# Side-chain replacements in a minibinder against a nucleoside triphosphate pyrophosphatase

The target is a nucleoside triphosphate pyrophosphatase from Actinomycetota.

Target sequence: MTESHPRRRLVLASQSPARLNLLRQAGLDPEVIVSGVDEDAVTAPTPAELALALAEAKASVVAAKPEVKGALVIGCDSVLDLDGEALGKPADAEEATARWKAMRGRAGTLQTGHCVYDTATGRYTSATASTVVHFGEPSDEEIAAYVASGEPLYVAGAFTLDGRSAPFIDGIDGDHGNVIGISLPLVRRLLAQLGVAITDLWTPRVP

Starting binder: SNLPVVLAFTDEDGNEYMVLRFKGEDGKLYLLAIKKDPNGKYTVKLLALEEFEKEFGISVDEFKEKL

Structure prediction before any mutation:
């Protein structure tokens, strides 16, 4: 097949290596352009609305840059919703420890806001994907060891599904990509609302 | 155009604003104010319409046809 539409330029408005990796594993090749939005300066009525507002802000800031013309821009933001409280990255080891002691034995919801902005048409679509996380019951000593690793300081909710805290997660209800950083099924639906089939964004395979 | 921006302006201190409409889960309309300070740092506020009017001194009537 030598006749195909040119593949649309795809931009990820996120520094998250996990989001980039998930998109690449799905056959996509986004450029990364950092938004610079200060997440600590935003309030919203619910954690889901907070995540959505941040995703929209990140996509909009990046879409406004002169170098991003003719692109599809993905903005994305994740917060842990624990009984209606929005929990982002812990500020330090003390907060990470306190957070794990508060969440063990409980369920929380990973709220990930998604926004896809088409700079060629000025249209966008957005939604929040929600995934329930069932936290296990690590001992105080296991929490201390995990916090000492440094891993929880770099992730929303102070945990990873696919890293060192994996043994401390009893399960999830829903899309595991959404917990890691991005819901690929939701990205597909948002692209479709803009008239873009995600399969048109796949990189060519070498025979 | 289908741009989500309902208002753009620069304040007295040189902060540049881009304001988007945002529909909350409660069915209410909010404004997402994206501020770029003169150093290029971005901050964001999600405001109810009356909170926006109080904070910026701008009536939403000036752009209500985009809401």
């Amino acid at each position: 097949m030598t006749e195909s539409h040119p593949r649309r330029r795809l931009v990820l408005a996120s520094q998250s290596p996990a989001r980039l990796n998930l998109l690449r594993q799905a056959g996509l090749d986004p450029e990364v352009i950092v938004s610079g939005v200060d997440e600590d300066a935003v309030t919203a009525p619910t954690p889901a609305e907070l995540a959505l507002a941040l995703a929209e802000a990140k996509a909009s800031v990046v879409a406004a840059k002169p170098e991003v013309k003719g692109a599809l821009v993905i903005g994305c933001d994740s917060v842990l919703d624990l009984d209606g409280e929005a929990l982002g990255k812990p500020a330090d080891a003390e907060e990470a420890t306190a957070r794990w002691k508060a969440m063990r034995g409980r369920a929380g919801t990973l709220q990930t806001g998604h926004c896809v902005y088409d700079t060629a048409t000025g249209r966008y679509t957005s939604a929040t994907a929600s995934t329930v996380v069932h936290f296990g019951e690590p001992s105080d000593e296991e929490i201390a060891a995990y916090v000492a690793s440094g891993e929880p300081l770099y992730v929303a909710g102070a945990f990873t599904l696919d890293g060192r805290s994996a043994p401390f997660i009893d399960g999830i209800d829903g899309d595991h990509g959404n917990v890691i950083g991005i819901s690929l099924p939701l990205v597909r639906r948002l692209l479709a609302q803009l008239g873009v089939a995600i399969t048109d964004l796949w990189t060519p395979r070498v025979p | 155009s289908n741009l989500p921006v309902v208002l753009a302006f620069t304040d007295e201190d040189g902060n540049e604003y881009m304001v988007l409409r945002f529909k909350g889960e409660d069915g209410k309309l909010y404004l997402l104010a994206i501020k770029k300070d003169p150093n290029g740092k971005y901050t964001v506020k999600l405001l109810a319409l009356e909170e926006f009017e109080k904070e910026f001194g701008i009536s939403v009537d000036e752009f209500k046809e985009k809401l």

All structures and binding outcomes here are computed predictions, untested by experiment.

## Ile34Leu

Would the binder bind better or worse after Ile34Leu?

Prediction: Worse, apparently. Ile34, on the binder's third strand, rests against target Ala57, whereas the leucine variant has no reliable pose. The two side chains are equal in size, so branching may matter here. The starting design remains the incumbent.

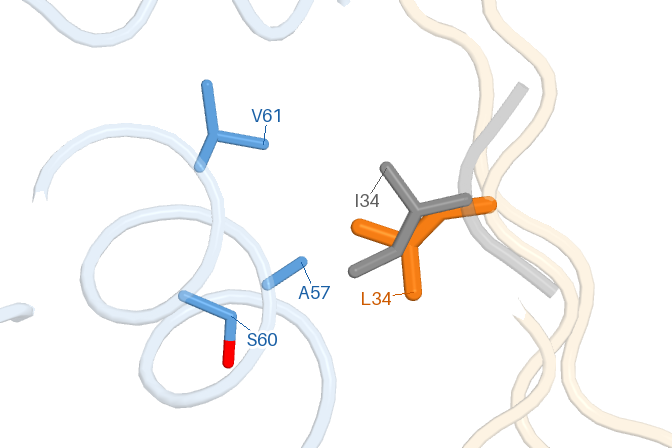
Ile34Leu near target Ala57, Ser60 and Val61, with the old side chain gray, the new orange and target residues blue. The close-ups each come from a single predicted structure, whose polar contacts are dashed; the discussion ignores those that don't recur across predictions.

## Leu20Met and Leu46Arg

Do Leu20Met and Leu46Arg make a better, worse or equivalent binder?

Prediction: A worse binder, so neither is kept. Leu20, on the second strand, grazes target Glu56 and Ser60, while Leu46, on the fourth, meets target Ala44. The variant cannot be placed confidently, and either replacement could be responsible.

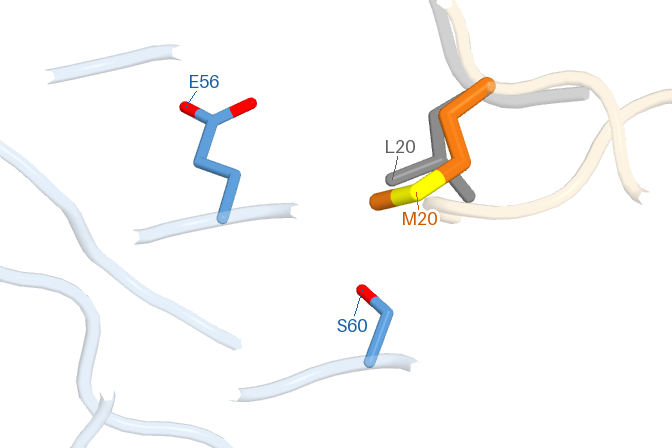
Leu20Met laid onto the incumbent's pose, beside target Glu56 and Ser60.

## Glu25Gln and Val44Ala

Do Glu25Gln and Val44Ala improve binding?

Prediction: No, binding stays about the same, and the incumbent stands. Glutamine at loop position 25 keeps the backbone hydrogen bond to target Glu49 and removes a negative charge beside it. On the fourth strand, alanine only brushes target Val42 and Ala57, where valine packs. A gain and a loss may cancel.

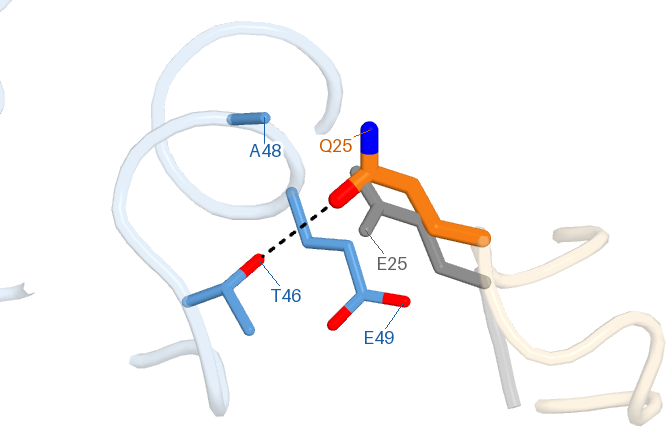
Glu25Gln beside target Thr46, Ala48 and Glu49.

## Leu20Pro and Tyr42Arg

What is the expected effect of Leu20Pro with Tyr42Arg?

Prediction: Diminished binding, so both are dropped. Tyr42, on the fourth strand, lies against target Val37 and Val61 and pairs its backbone with target Asp38. No dependable pose emerges for the variant. Proline may disrupt the second strand, and charged arginine may suit the valines poorly.

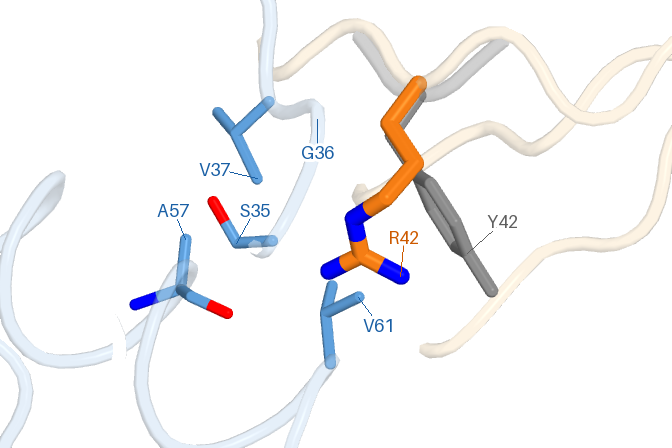
Tyr42Arg laid onto the incumbent's pose, near target Gly36, Val37 and Val61.

## Met18Asn and Val44Leu

Should Met18Asn with Val44Leu be considered a gain-of-binding variant?

Prediction: No, it loses binding and is set aside. Met18, on the second strand, contacts target Ser60, and binder Val44 sits against target Val42 and Ala57. The variant's placement is uncertain. Leucine may crowd its site, or the shorter, polar asparagine may give up useful packing.

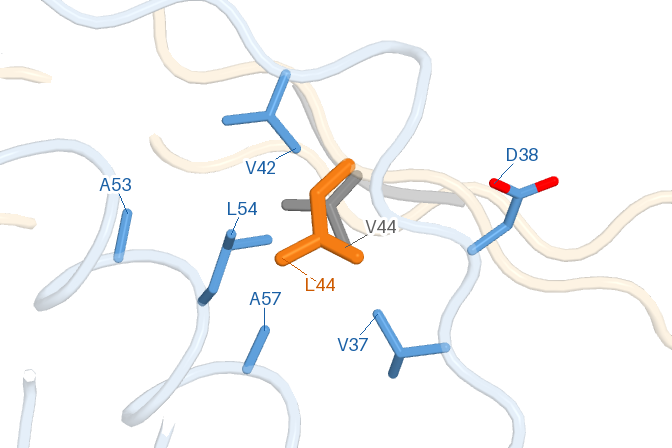
Val44Leu among target Val37, Val42, Leu54 and Ala57.

## Phe22His

Would binding be better or worse after Phe22His?

Prediction: Better, and this variant becomes the incumbent. Phe22, on the second strand, lies across Glu49, Leu52, Ala53 and Glu56 of a target helix. Histidine keeps the Leu52 contact and hydrogen-bonds to both glutamates, so a polar ring seems to suit this acidic patch. Elsewhere, binder Arg21 gains a backbone hydrogen bond to target Tyr124, while binder Leu46 loses its packing against target Ala44.

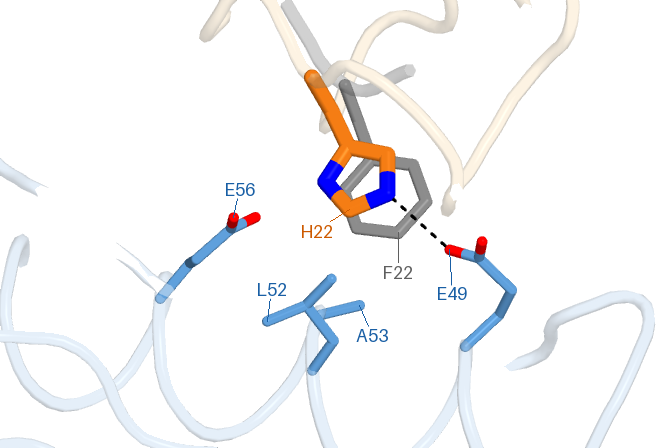
Phe22His facing target Glu49, Leu52, Ala53 and Glu56.

## Leu32Met and Val44Gln

Is the binder better, worse or equivalent with Leu32Met and Val44Gln?

Prediction: Far worse, so the incumbent stays. Leu32, on the third strand, contacts target Ala53 and Glu56, while binder Val44 meets target Val42 and Ala57. The variant finds no convincing pose. A longer, polar glutamine plausibly fits that nonpolar site badly, though methionine may contribute.

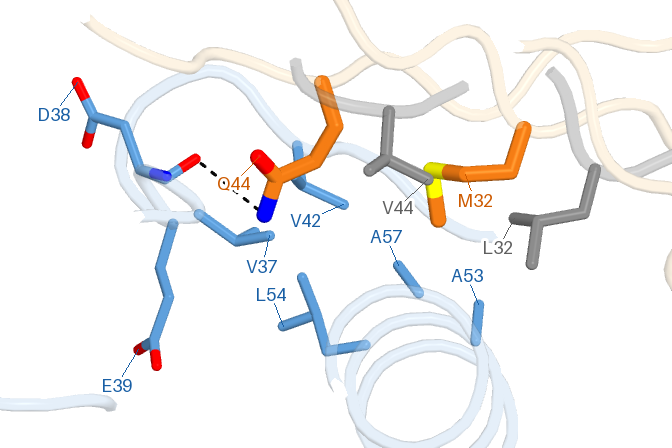
Val44Gln and Leu32Met near target Val42, Ala53, Leu54 and Ala57.

## Pro4Ala

Does Pro4Ala make the binder bind the target better?

Prediction: Yes, binding goes up, and Ala4 joins His22 in the incumbent. This loop position keeps its packing against target Tyr117 and Tyr124 and adds a backbone hydrogen bond with target Gly122, probably because alanine has the amide hydrogen that proline lacks. Binder Asn2 also pairs backbones with target Tyr124, and binder Met18 shifts from target Ser60 to Ala64.

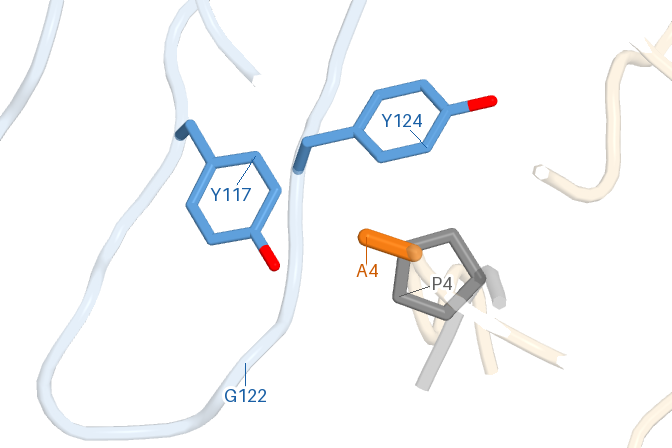
Pro4Ala beside target Tyr117, Gly122 and Tyr124.

## Leu3Ser and Val44Asn

What effect should Leu3Ser and Val44Asn have on binding?

Prediction: They should greatly diminish it, and neither is kept. Binder loop residue Leu3 skims target Thr121 through Tyr124. The variant has no trustworthy pose to inspect. Asparagine may be too polar for the site between target Val42 and Ala57, but its effect cannot be separated from serine's.

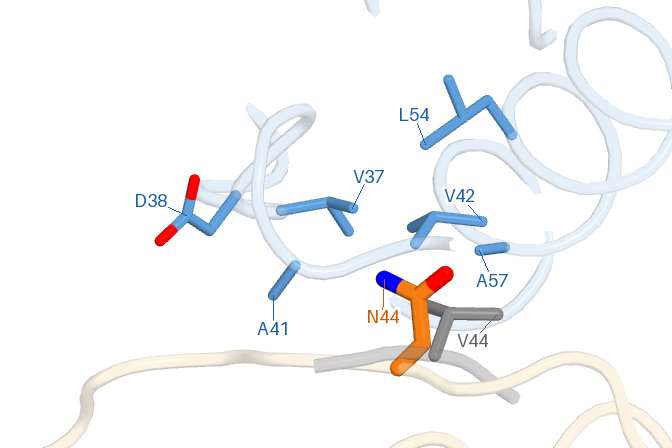
Val44Asn among target Val37, Ala41, Val42 and Ala57.

## Asn2His and Glu25Leu

Does Asn2His with Glu25Leu count as a gain-of-binding variant?

Prediction: Yes, it gains binding, and both enter the incumbent. His2 preserves the binder loop's backbone pairing with target Tyr124. Leu25 keeps the backbone hydrogen bond to target Glu49, sheds a like charge and extends its packing to target Ala48 and Leu52. That nonpolar contact may help, although neither replacement is tested alone. Binder Val44 also gains a backbone hydrogen bond with target Ala41, while binder Lys41 loses its salt bridge to target Asp38.

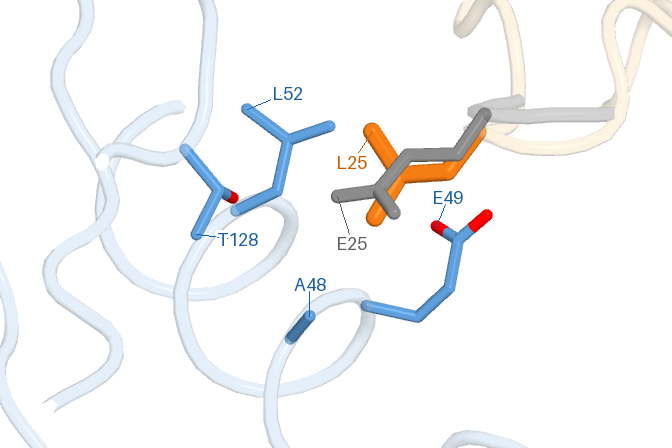
Glu25Leu beside target Ala48, Glu49, Leu52 and Thr128.

## Leu20Ser and Leu46Asp

Would the binder bind better or worse after Leu20Ser and Leu46Asp?

Prediction: Far worse, so both are discarded. The pose shifts: position 20 leaves target Glu56 and Ser60 to hydrogen-bond with target Tyr124, and binder Ala4 loses target Tyr117 and Gly122. Binder Asp46 makes no steady contact where leucine lightly touches a patch including target Glu49. Lost packing, charge repulsion or both could explain the shift.

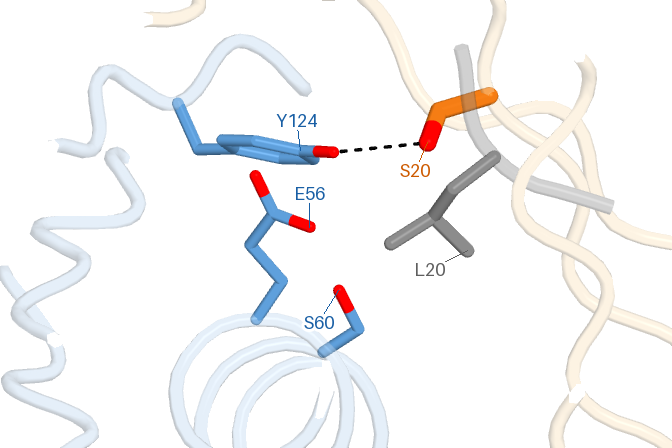
Leu20Ser with target Glu56, Ser60 and Tyr124.

## Met18Leu

Does Met18Leu give a better, worse or equivalent binder?

Prediction: Equivalent, so the incumbent keeps Met18. Methionine packs against target Val61 and Ala64, whereas leucine only grazes target Ser60 and Ala64. Close packing here appears dispensable, at least while the side chain stays nonpolar.

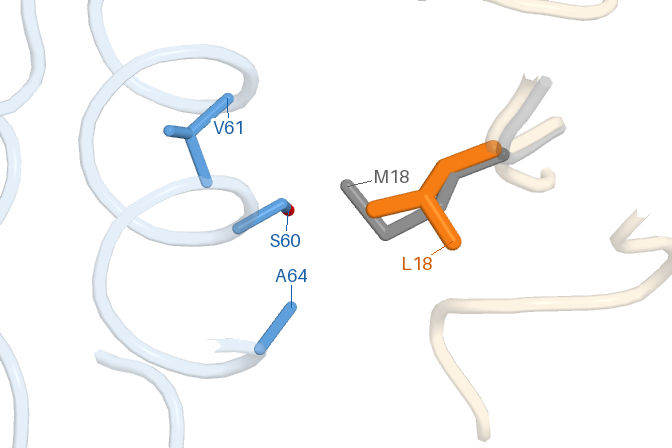
Met18Leu near target Ser60, Val61 and Ala64.

## Val5Ala and Leu25Val

Do Val5Ala and Leu25Val strengthen binding?

Prediction: No, the variant binds worse and is dropped. Val25 retains target Ala48 and Glu49 but no longer packs against target Leu52. Binder loop position 5 gives up a faint contact with target Tyr117, and binder Met18 loses target Val61. Valine's shorter reach is a plausible cause, though not an isolated one.

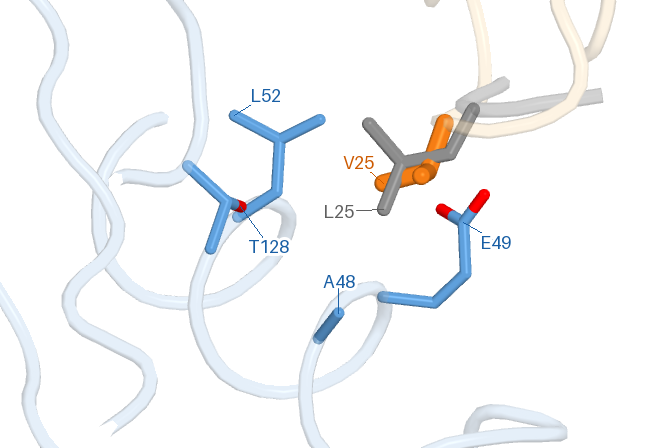
Leu25Val beside target Ala48, Glu49 and Leu52.

## Ala4Gly and Tyr42Met

What is the expected effect of Ala4Gly with Tyr42Met?

Prediction: Essentially none, and the incumbent stands. Gly4 keeps the backbone bond to target Gly122 but loses packing against target Tyr117 and Tyr124. Binder Met42 retains target Val61, trades target Val37 for Gly36 and pairs backbones with target Asp38. Binder Lys41 also recovers its salt bridge, so gains may offset losses.

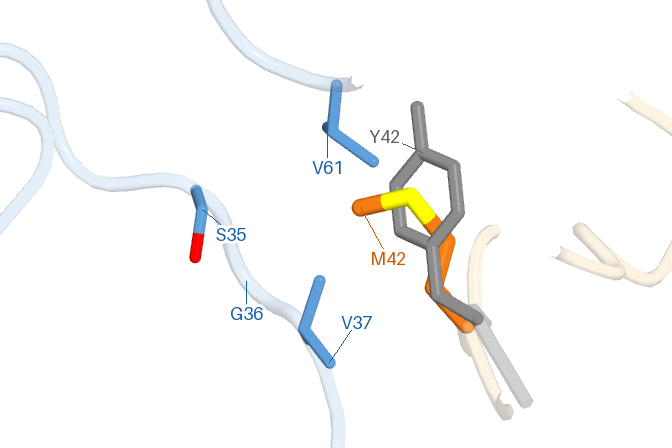
Tyr42Met near target Ser35, Gly36, Val37 and Val61.

## Ser1Arg and Ala4Phe

Should Ser1Arg with Ala4Phe be considered a gain-of-binding variant?

Prediction: Yes, it gains binding and becomes the incumbent. Phe4 keeps alanine's contacts with target Tyr117, Gly122 and Tyr124, and also reaches target Glu56, Ser60 and Cys115. At the binder's tip, Arg1 makes no steady contact where serine makes faint ones, so the ring is the likelier contributor, though untested alone. Binder Arg21 adds a hydrogen bond to target Tyr124 as binder His2 loses its backbone pairing there.

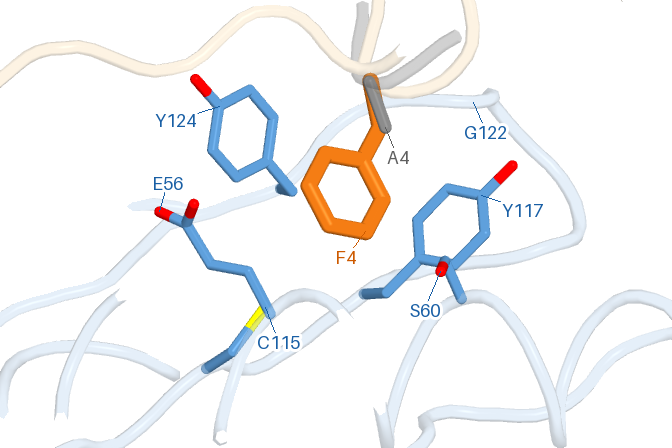
Ala4Phe among target Glu56, Ser60, Cys115, Tyr117, Gly122 and Tyr124.

## What does this target want from a binder?

The best design carries Ser1Arg, Asn2His, Pro4Phe, Phe22His and Glu25Leu. Its interface is confidently modelled, and it is predicted to bind far better than the start.

Final binder: RHLFVVLAFTDEDGNEYMVLRHKGLDGKLYLLAIKKDPNGKYTVKLLALEEFEKEFGISVDEFKEKL

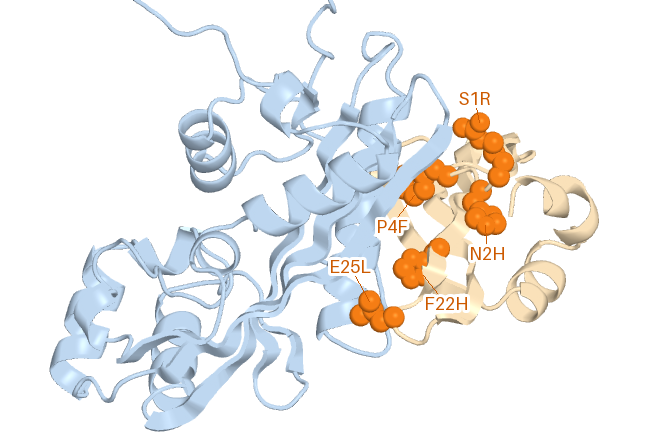
The final complex, with the target pale blue, the binder pale orange and side chains that differ from the start as orange spheres.

Along the target helix, the predictions favor histidine at binder position 22, bridging target Glu49 and Glu56, and apparently a nonpolar residue at 25 long enough to reach target Leu52. At binder position 4 they favor a backbone able to hydrogen-bond with target Gly122, probably best with an aromatic ring beside target Tyr117 and Tyr124.

They also favor keeping the binder's hydrophobic strand face of Leu20, Leu32, Ile34, Tyr42 and Val44. Leucine is tolerated at 18, as are methionine at 42 and alanine at 44 in paired replacements.

They disfavor proline at 4 and leucine at 34. Larger or polar residues at 44, methionine, proline or serine at 20, and charges at 46 also accompany weaker predicted binding, but those warnings rest on paired replacements and are less certain.